Mutating a nanobody against a RelE/ParE family toxin

The target was a type II toxin-antitoxin system RelE/ParE family toxin from Mammaliicoccus sciuri.

Target sequence: MRVYIEIVNKDLEKIRKSNSSTRNSVFGHISYLEGAGTEVRRPKADKVEKDIWELRPKKYRILYTYINNEAYLLVVFKKSGNKIPTKELELARKRLETLK

Starting nanobody, numbered sequentially along the chain: QVQLVESGGGVVQAGGSLRLSCAASGSNFFFKSMAWYRQAPGNVRRLVAAIRMIDGSTNYEDSVRGRFTISRDNAENTVSLQMNSLKPEDTAIYYCNVRPMGTLRGAGPDSWGQGTQVTVSS

A model of the two together, with the target as the first chain:
């Protein structure tokens, strides 16, 4: 499945400069999404709400959506607990709305 | 394949207005940006105005700022250029441009329209 990273490109460029374990986990999960498409499974991915999914790499979470059999990364943030911060989810919803 | 169709060009008197439109067609496809470029005879193609699709932020060539307005319709995959207070130096072929969103593999090439002539007579 094609996975568009453009919206979060600045965040991913910062992660490219991180330690190899974190970098490999983050980009490995994006590659997992490319290969799995809609067949993603826990613990690597999970549905958050209607039209918003998450990838679960080390230290980070990536919010994304599926549109017409393609995936769009919406938000990248550092994991800060068991719940997605409200501001990150609101940002994902806002960005999703511009894709519709 | 993305296909771009420009419209709205023509001949107008100095001080007049024109509205250019560009429609993108093809598979469901969201762009990083849409833009208008222009090329006067004997010159290189230069950016006139651009709009980012995710946040609507705009960028204008200095000579058109305040006179031209770029706008978008994401639902219809269209971009428009409202051109007011036209001057003879605005005479050019105007091209629609889209930049695709990138993946880990990179972005594909830009797509270009065939161009529409704008002629501003004094």
């Amino acid at each position: 499945m094609r996975v568009y990273i453009e919206i979060v490109n600045k965040d991913l460029e910062k992660i490219r400069k991180s330690n190899s374990s974190t970098r490999n986990s983050v980009f490995g999960h994006i590659s997992y999404l490319e290969g799995a498409g809609t067949e993603v499974r826990r613990p690597k991915a999970d549905k958050v709400e209607k039209d918003i999914w998450e990838l679960r790499p080390k230290k980070y979470r990536i919010l994304y959506t599926y549109i017409n059999n393609e995936a769009y990364l919406l938000v990248v943030f550092k994991k800060s607990g068991n719940k997605i911060p409200t501001k990150e989810l609101e940002l994902a919803r806002k960005r999703l709305e511009t894709l519709k | 394949q993305v296909q771009l169709v420009e419209s709205g060009g023509g001949v107008v008197q100095a001080g007049g207005s024109l509205r250019l439109s560009c429609a993108a067609s093809g598979s469901n496809f969201f762009f990083k940006s849409m833009a208008w470029y222009r090329q006067a005879p004997g010159n290189v193609r230069r950016l006139v105005a651009a709009i980012r699709m995710i946040d609507g932020s705009t960028n204008y060539e200095d000579s058109v700022r305040g006179r031209f307005t770029i706008s978008r319709d994401n639902a219809e995959n269209t971009v428009s250029l409202q051109m007011n207070s036209l001057k003879p130096e605005d005479t050019a072929i105007y091209y629609c441009n889209v930049r695709p969103m990138g993946t880990l593999r990179g972005a594909g090439p830009d797509s270009w329209g065939q161009g529409t002539q704008v002629t501003v007579s004094s």

Every structure here is a computed model, and every binding outcome is a prediction drawn from those models, not a measurement.

The first design paired K32T in the nanobody's CDR1 with L104V in CDR3, and its predicted effect was to reduce binding sharply. In the starting baseline, K32 formed a salt bridge with the target's E6, while L104 sat against the target's hydrophobic I5, F27 and I30. Threonine has no charge and valine has less reach, so either could have hurt. The variant could not be placed reliably on the target, and both mutations were dropped.

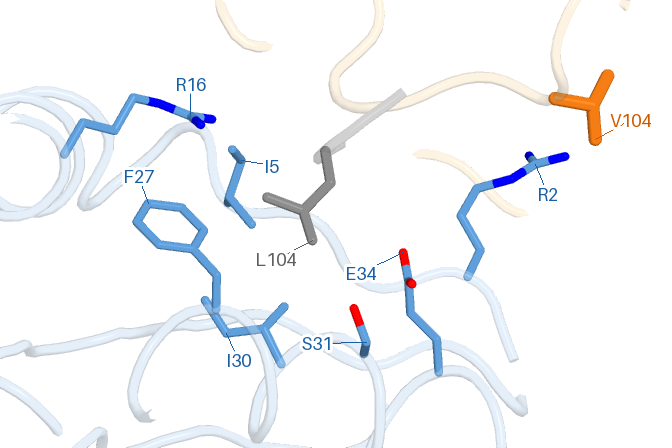
L104V laid onto the earlier pose near target I5, F27 and I30, with the old side chain in gray, the new one in orange and target residues in blue. Throughout, dashed lines are the polar contacts of just the one model drawn; some don't hold up in repeat predictions, and the text doesn't count them.

With M53A in CDR2, there was reason to expect neither stronger nor weaker binding. The methionine had only grazed the target's T98. The alanine's backbone hydrogen bonded to that residue, and the nanobody's R72 reached the T98 backbone, but its I54 lost contact with target R95. These shifts may have offset each other, and M53 stayed.

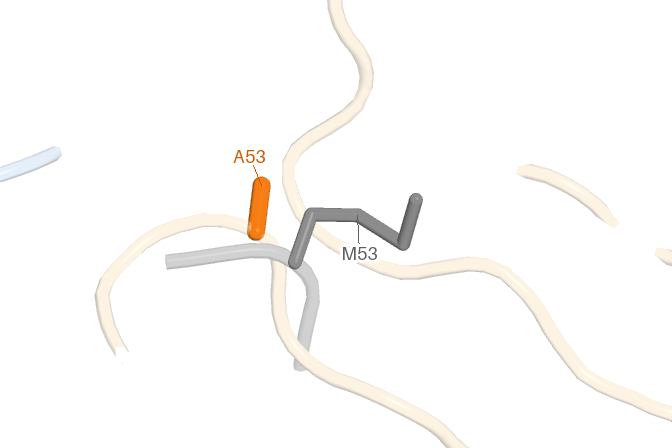
M53A, with no target residue close enough to draw.

Carrying K32R and R105K, the latter in CDR3, the nanobody was predicted to bind far less readily. The original residues formed salt bridges with target E6 and E34, respectively. Both swaps preserved the positive charge while changing its shape and reach, yet no dependable pose emerged. This design alone could not say which mattered, and neither was kept.

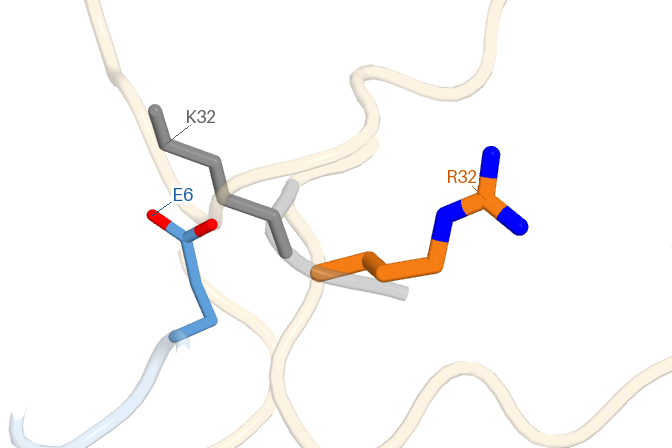
K32R laid onto the earlier pose beside target E6.

For M101K in CDR3, the computed verdict was much worse binding. The methionine had nestled among the target's Y4, E6, I7 and Y72, and the lysine variant found no convincing pose. Burying a charge in this largely nonpolar spot was probably too costly, even with E6 nearby. M101 remained.

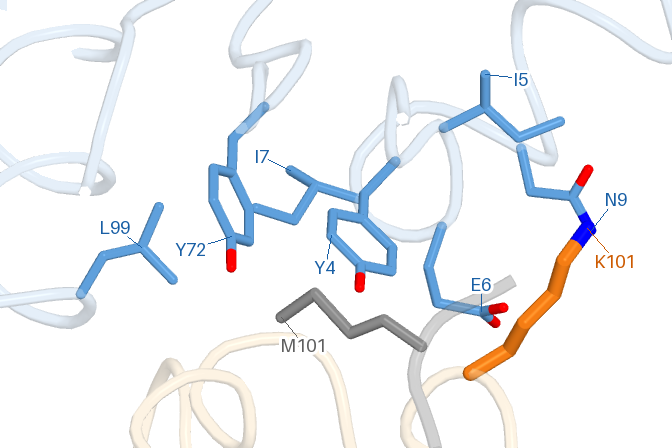
M101K laid onto the earlier pose among target Y4, E6, I7 and Y72.

What F30R in CDR1 did was raise the predicted affinity. The phenylalanine had rested on the target's I67, Y72 and L99. Arginine kept the Y72 contact and hydrogen bonded to the L99 backbone, while the nanobody's M101 lost touch with target I7. A long side chain with a polar tip seemed to suit this spot, where it could both lie against a ring and reach the backbone. This became the baseline.

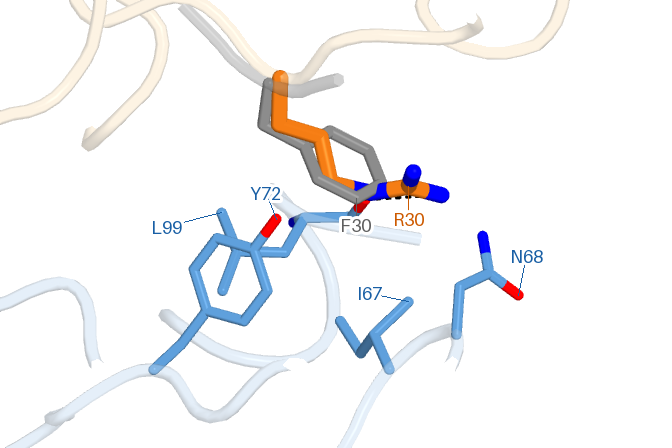
F30R with target I67, Y72 and L99.

The modeled change in binding for L104G was a large decrease. Glycine left no side chain to cover the target's I5, F27 and I30, and the complex lost any well-defined arrangement. With no second mutation involved, this pointed to the leucine as a hydrophobic anchor, and it was retained.

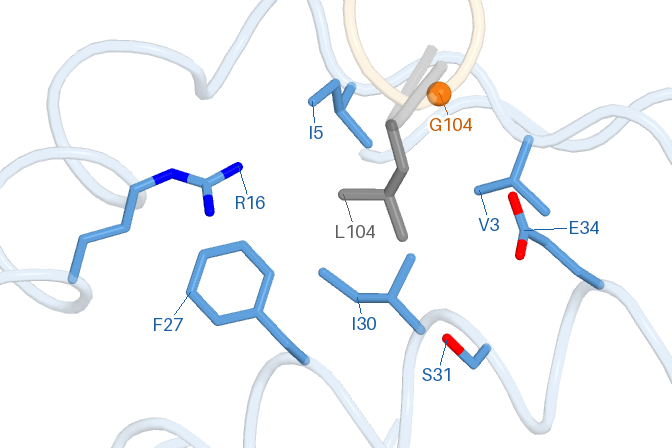
L104G laid onto the earlier pose near target I5, F27 and I30.

R30N did essentially nothing to predicted binding. Asparagine gave up the hydrogen bond to the target's L99 backbone, and the nanobody's M53 slipped off L99. However, the new residue hydrogen bonded to target Y4 and E70 and rested against Y4 and Y72. One set of polar partners apparently stood in for another, and the baseline kept R30.

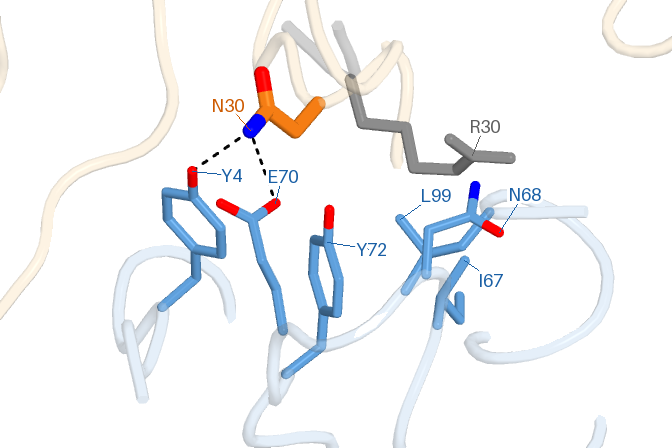
R30N with target Y4, E70, Y72 and L99.

Combining D55G in CDR2 with G102R in CDR3 gave reason to expect stronger binding. D55 had made no lasting contact, and its replacement only brushed target T98. R102 preserved the glycine's backbone hydrogen bonds to target I5 and E6 and added packing against I5, E6 and N9. Elsewhere, the nanobody's I54 lost target R95 and its T103 lost target V3. The added packing was a plausible source of the gain, but removing the aspartate could also have helped. Both mutations entered the baseline.

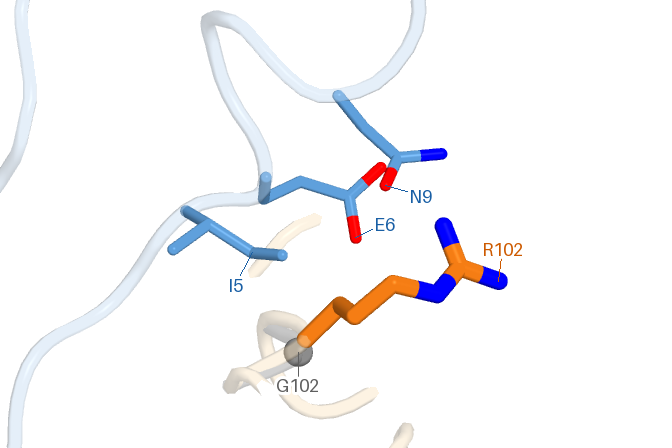
G102R with target I5, E6 and N9.

With R30Y, the nanobody was expected to bind less readily. Tyrosine lay against the target's I67, Y72 and L99, much as the original phenylalanine had, without arginine's hydrogen bond to the L99 backbone. The nanobody's M53 also left L99, and its framework residue N74 lost a hydrogen bond to the target's K100 backbone. Aromatic packing again seemed a poor substitute for polar contacts here, so R30 stayed.

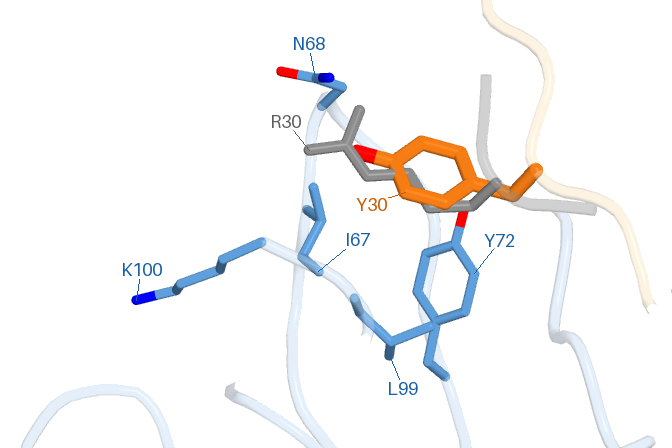
R30Y with target I67, Y72, L99 and K100.

For N28E with K32S, both in CDR1, the prediction was worse binding. N28 had touched the target's N68 and E70, whereas glutamate made no stable contact, perhaps repelled by E70. Serine still touched target E6 but could not form the salt bridge. The nanobody's R30 picked up target Y4 but lost its bond to L99, and M53 lost L99 too. Either mutation could have been responsible, and both were discarded.

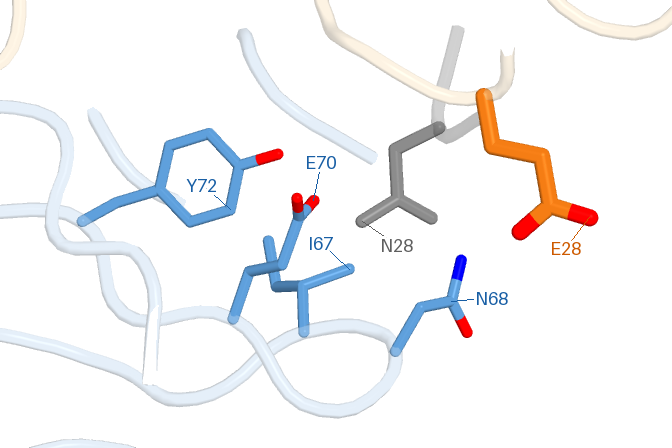
N28E with target N68 and E70.

Together, R102N and T103A in CDR3 lowered the predicted affinity. Asparagine kept the backbone bonds and added a hydrogen bond to target E6, but lacked arginine's packing on I5, E6 and N9. Alanine touched target R2 and Y4, as threonine had. The nanobody's L104 traded packing on I5 for a backbone bond to V3, and its N74 let go of the T98 and K100 backbones. New contacts from its R30 and R105 apparently did not compensate. The damage could not be assigned to one mutation, and the baseline stood.

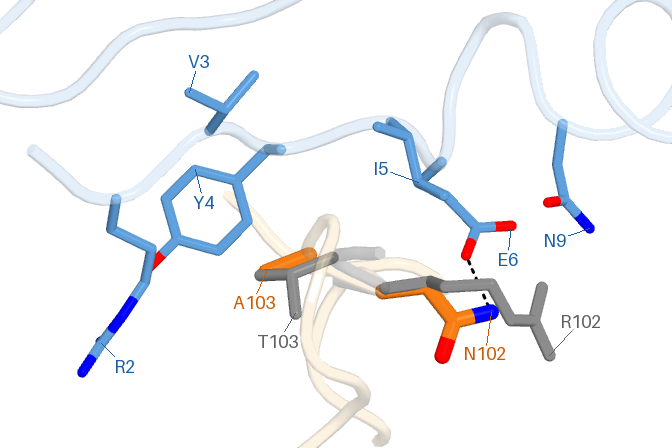
R102N and T103A with target R2, Y4, I5, E6 and N9.

The computed change in binding for G55R was essentially none. Where glycine had skimmed the target's T98, arginine brought a positive charge close to the target's K10. Any repulsion seemed mild, perhaps because such flexible side chains can move apart. G55 was kept.

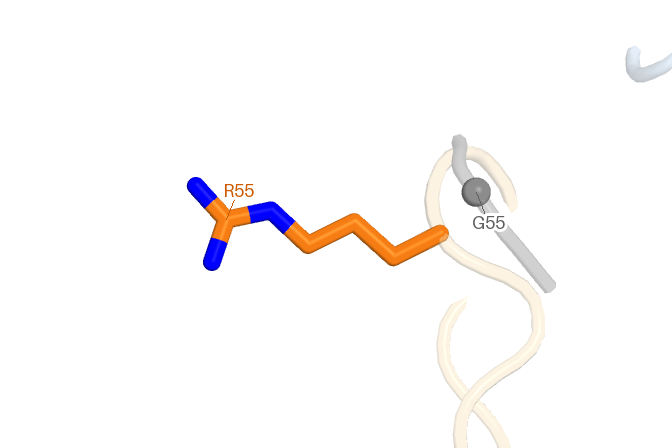
G55R, with no target residue near enough to be shown.

The predicted effect of R102T was to reduce binding. Threonine maintained the backbone bonds, packed against target I5 and E6 and added a hydrogen bond to E6, but did not reach N9. The nanobody's L104 gained a backbone bond to target V3 while losing I5 and F27. As in the asparagine design, a shorter residue at 102 came with a less well seated leucine, which may explain why R102 fared better. The arginine stayed.

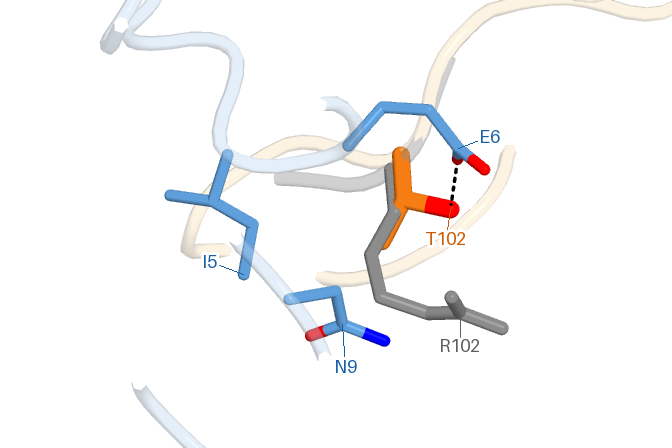
R102T with target I5, E6 and N9.

There was reason to expect that I54L in CDR2 would leave binding about the same. Isoleucine touched the target's I7 and L99, and leucine touched I7 and R95. Two hydrophobic side chains of equal size seemed to serve equally well, and I54 remained.

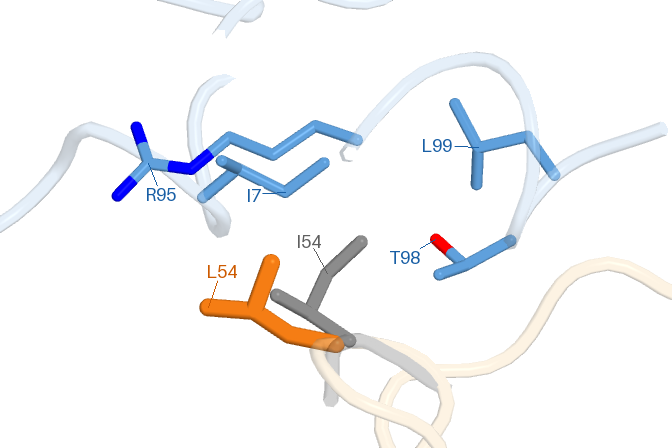
I54L with target I7, R95 and L99.

Given F29S in CDR1, the nanobody was predicted to bind more readily. The phenylalanine had no persistent contact with the target. Serine hydrogen bonded to target Y4 and E70 and sat against Y4, while the neighboring N28 gained a hydrogen bond from its backbone to target N68. A small hydroxyl-bearing residue probably let the loop settle against this polar patch. F29S joined the baseline.

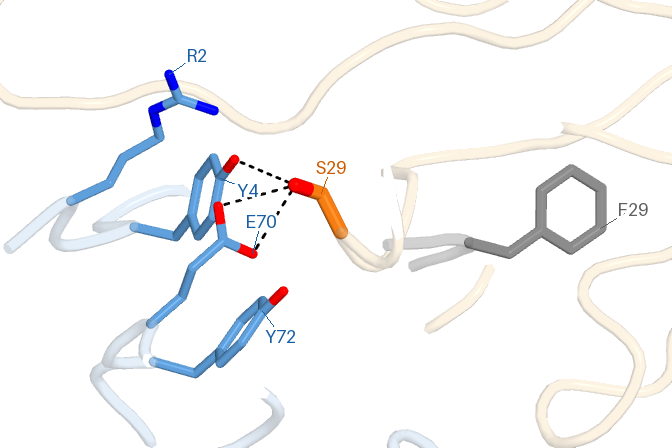
F29S with target Y4 and E70, the old binder laid onto the new pose.

For R105K alone, the computed verdict was no real difference. Lysine lost the salt bridge to target E34 and found no steady replacement, which suggested that the bridge contributed little. It also cast suspicion on K32R in the earlier double mutant, although that was built on a different baseline. R105 was left in place.

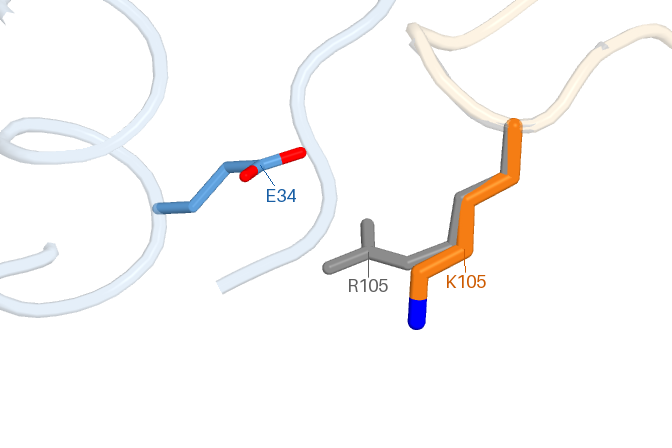
R105K with target E34.

What R30S did was lower the predicted affinity. In this baseline, arginine packed against and hydrogen bonded to both Y72 and L99 of the target. Serine packed on Y4 and Y72 and hydrogen bonded to Y72, but did not reach L99. The nanobody's N28 also lost target N68, and S29 lost its hydrogen bond to Y4. Polarity alone seemed insufficient when the rest of the loop loosened, and R30 was retained.

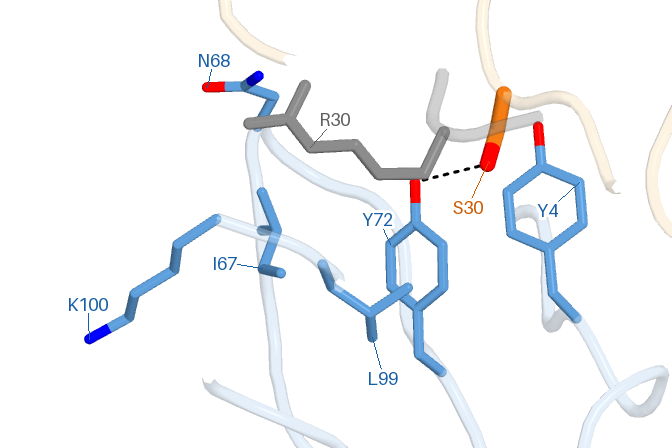
R30S with target Y4, N68, Y72 and L99.

The best design overall carried F29S, F30R, D55G and G102R. It had a confidently modeled interface and was predicted to bind far better than the starting nanobody.

Final sequence: QVQLVESGGGVVQAGGSLRLSCAASGSNSRFKSMAWYRQAPGNVRRLVAAIRMIGGSTNYEDSVRGRFTISRDNAENTVSLQMNSLKPEDTAIYYCNVRPMRTLRGAGPDSWGQGTQVTVSS

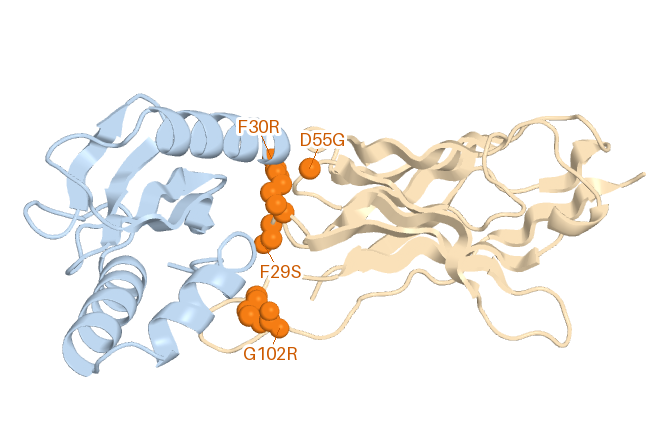
The final complex, with the target in pale blue, the nanobody in pale orange and side chains that differ from the start as orange spheres.

Against this target, the predictions favor a CDR3 that pairs its backbone with the target's I5 and E6 and has hydrophobic anchors on either side. Those are the nanobody's M101, against target Y4 and Y72, and its L104, against target I5, F27 and I30. Between them, a long arginine at 102 that reaches target N9 is preferred to a short polar residue. Putting a charge at 101 or stripping the side chain from 104 is best avoided.

In CDR1, the predictions favor polar contacts over aromatic bulk: serine at 29 for the target's Y4 and E70, and arginine at 30 for its Y72 and L99 backbone. Asparagine was comparable at 30 before S29 was introduced, while phenylalanine, tyrosine and serine did worse. N28 and the K32 salt bridge to target E6 look worth keeping, though neither was changed alone. Nanobody positions 53, 54, 55 and 105 tolerated the single swaps tried, so the modeled interface seems to depend most on hydrophobic anchors in CDR3 and well-placed hydrogen bonds in CDR1.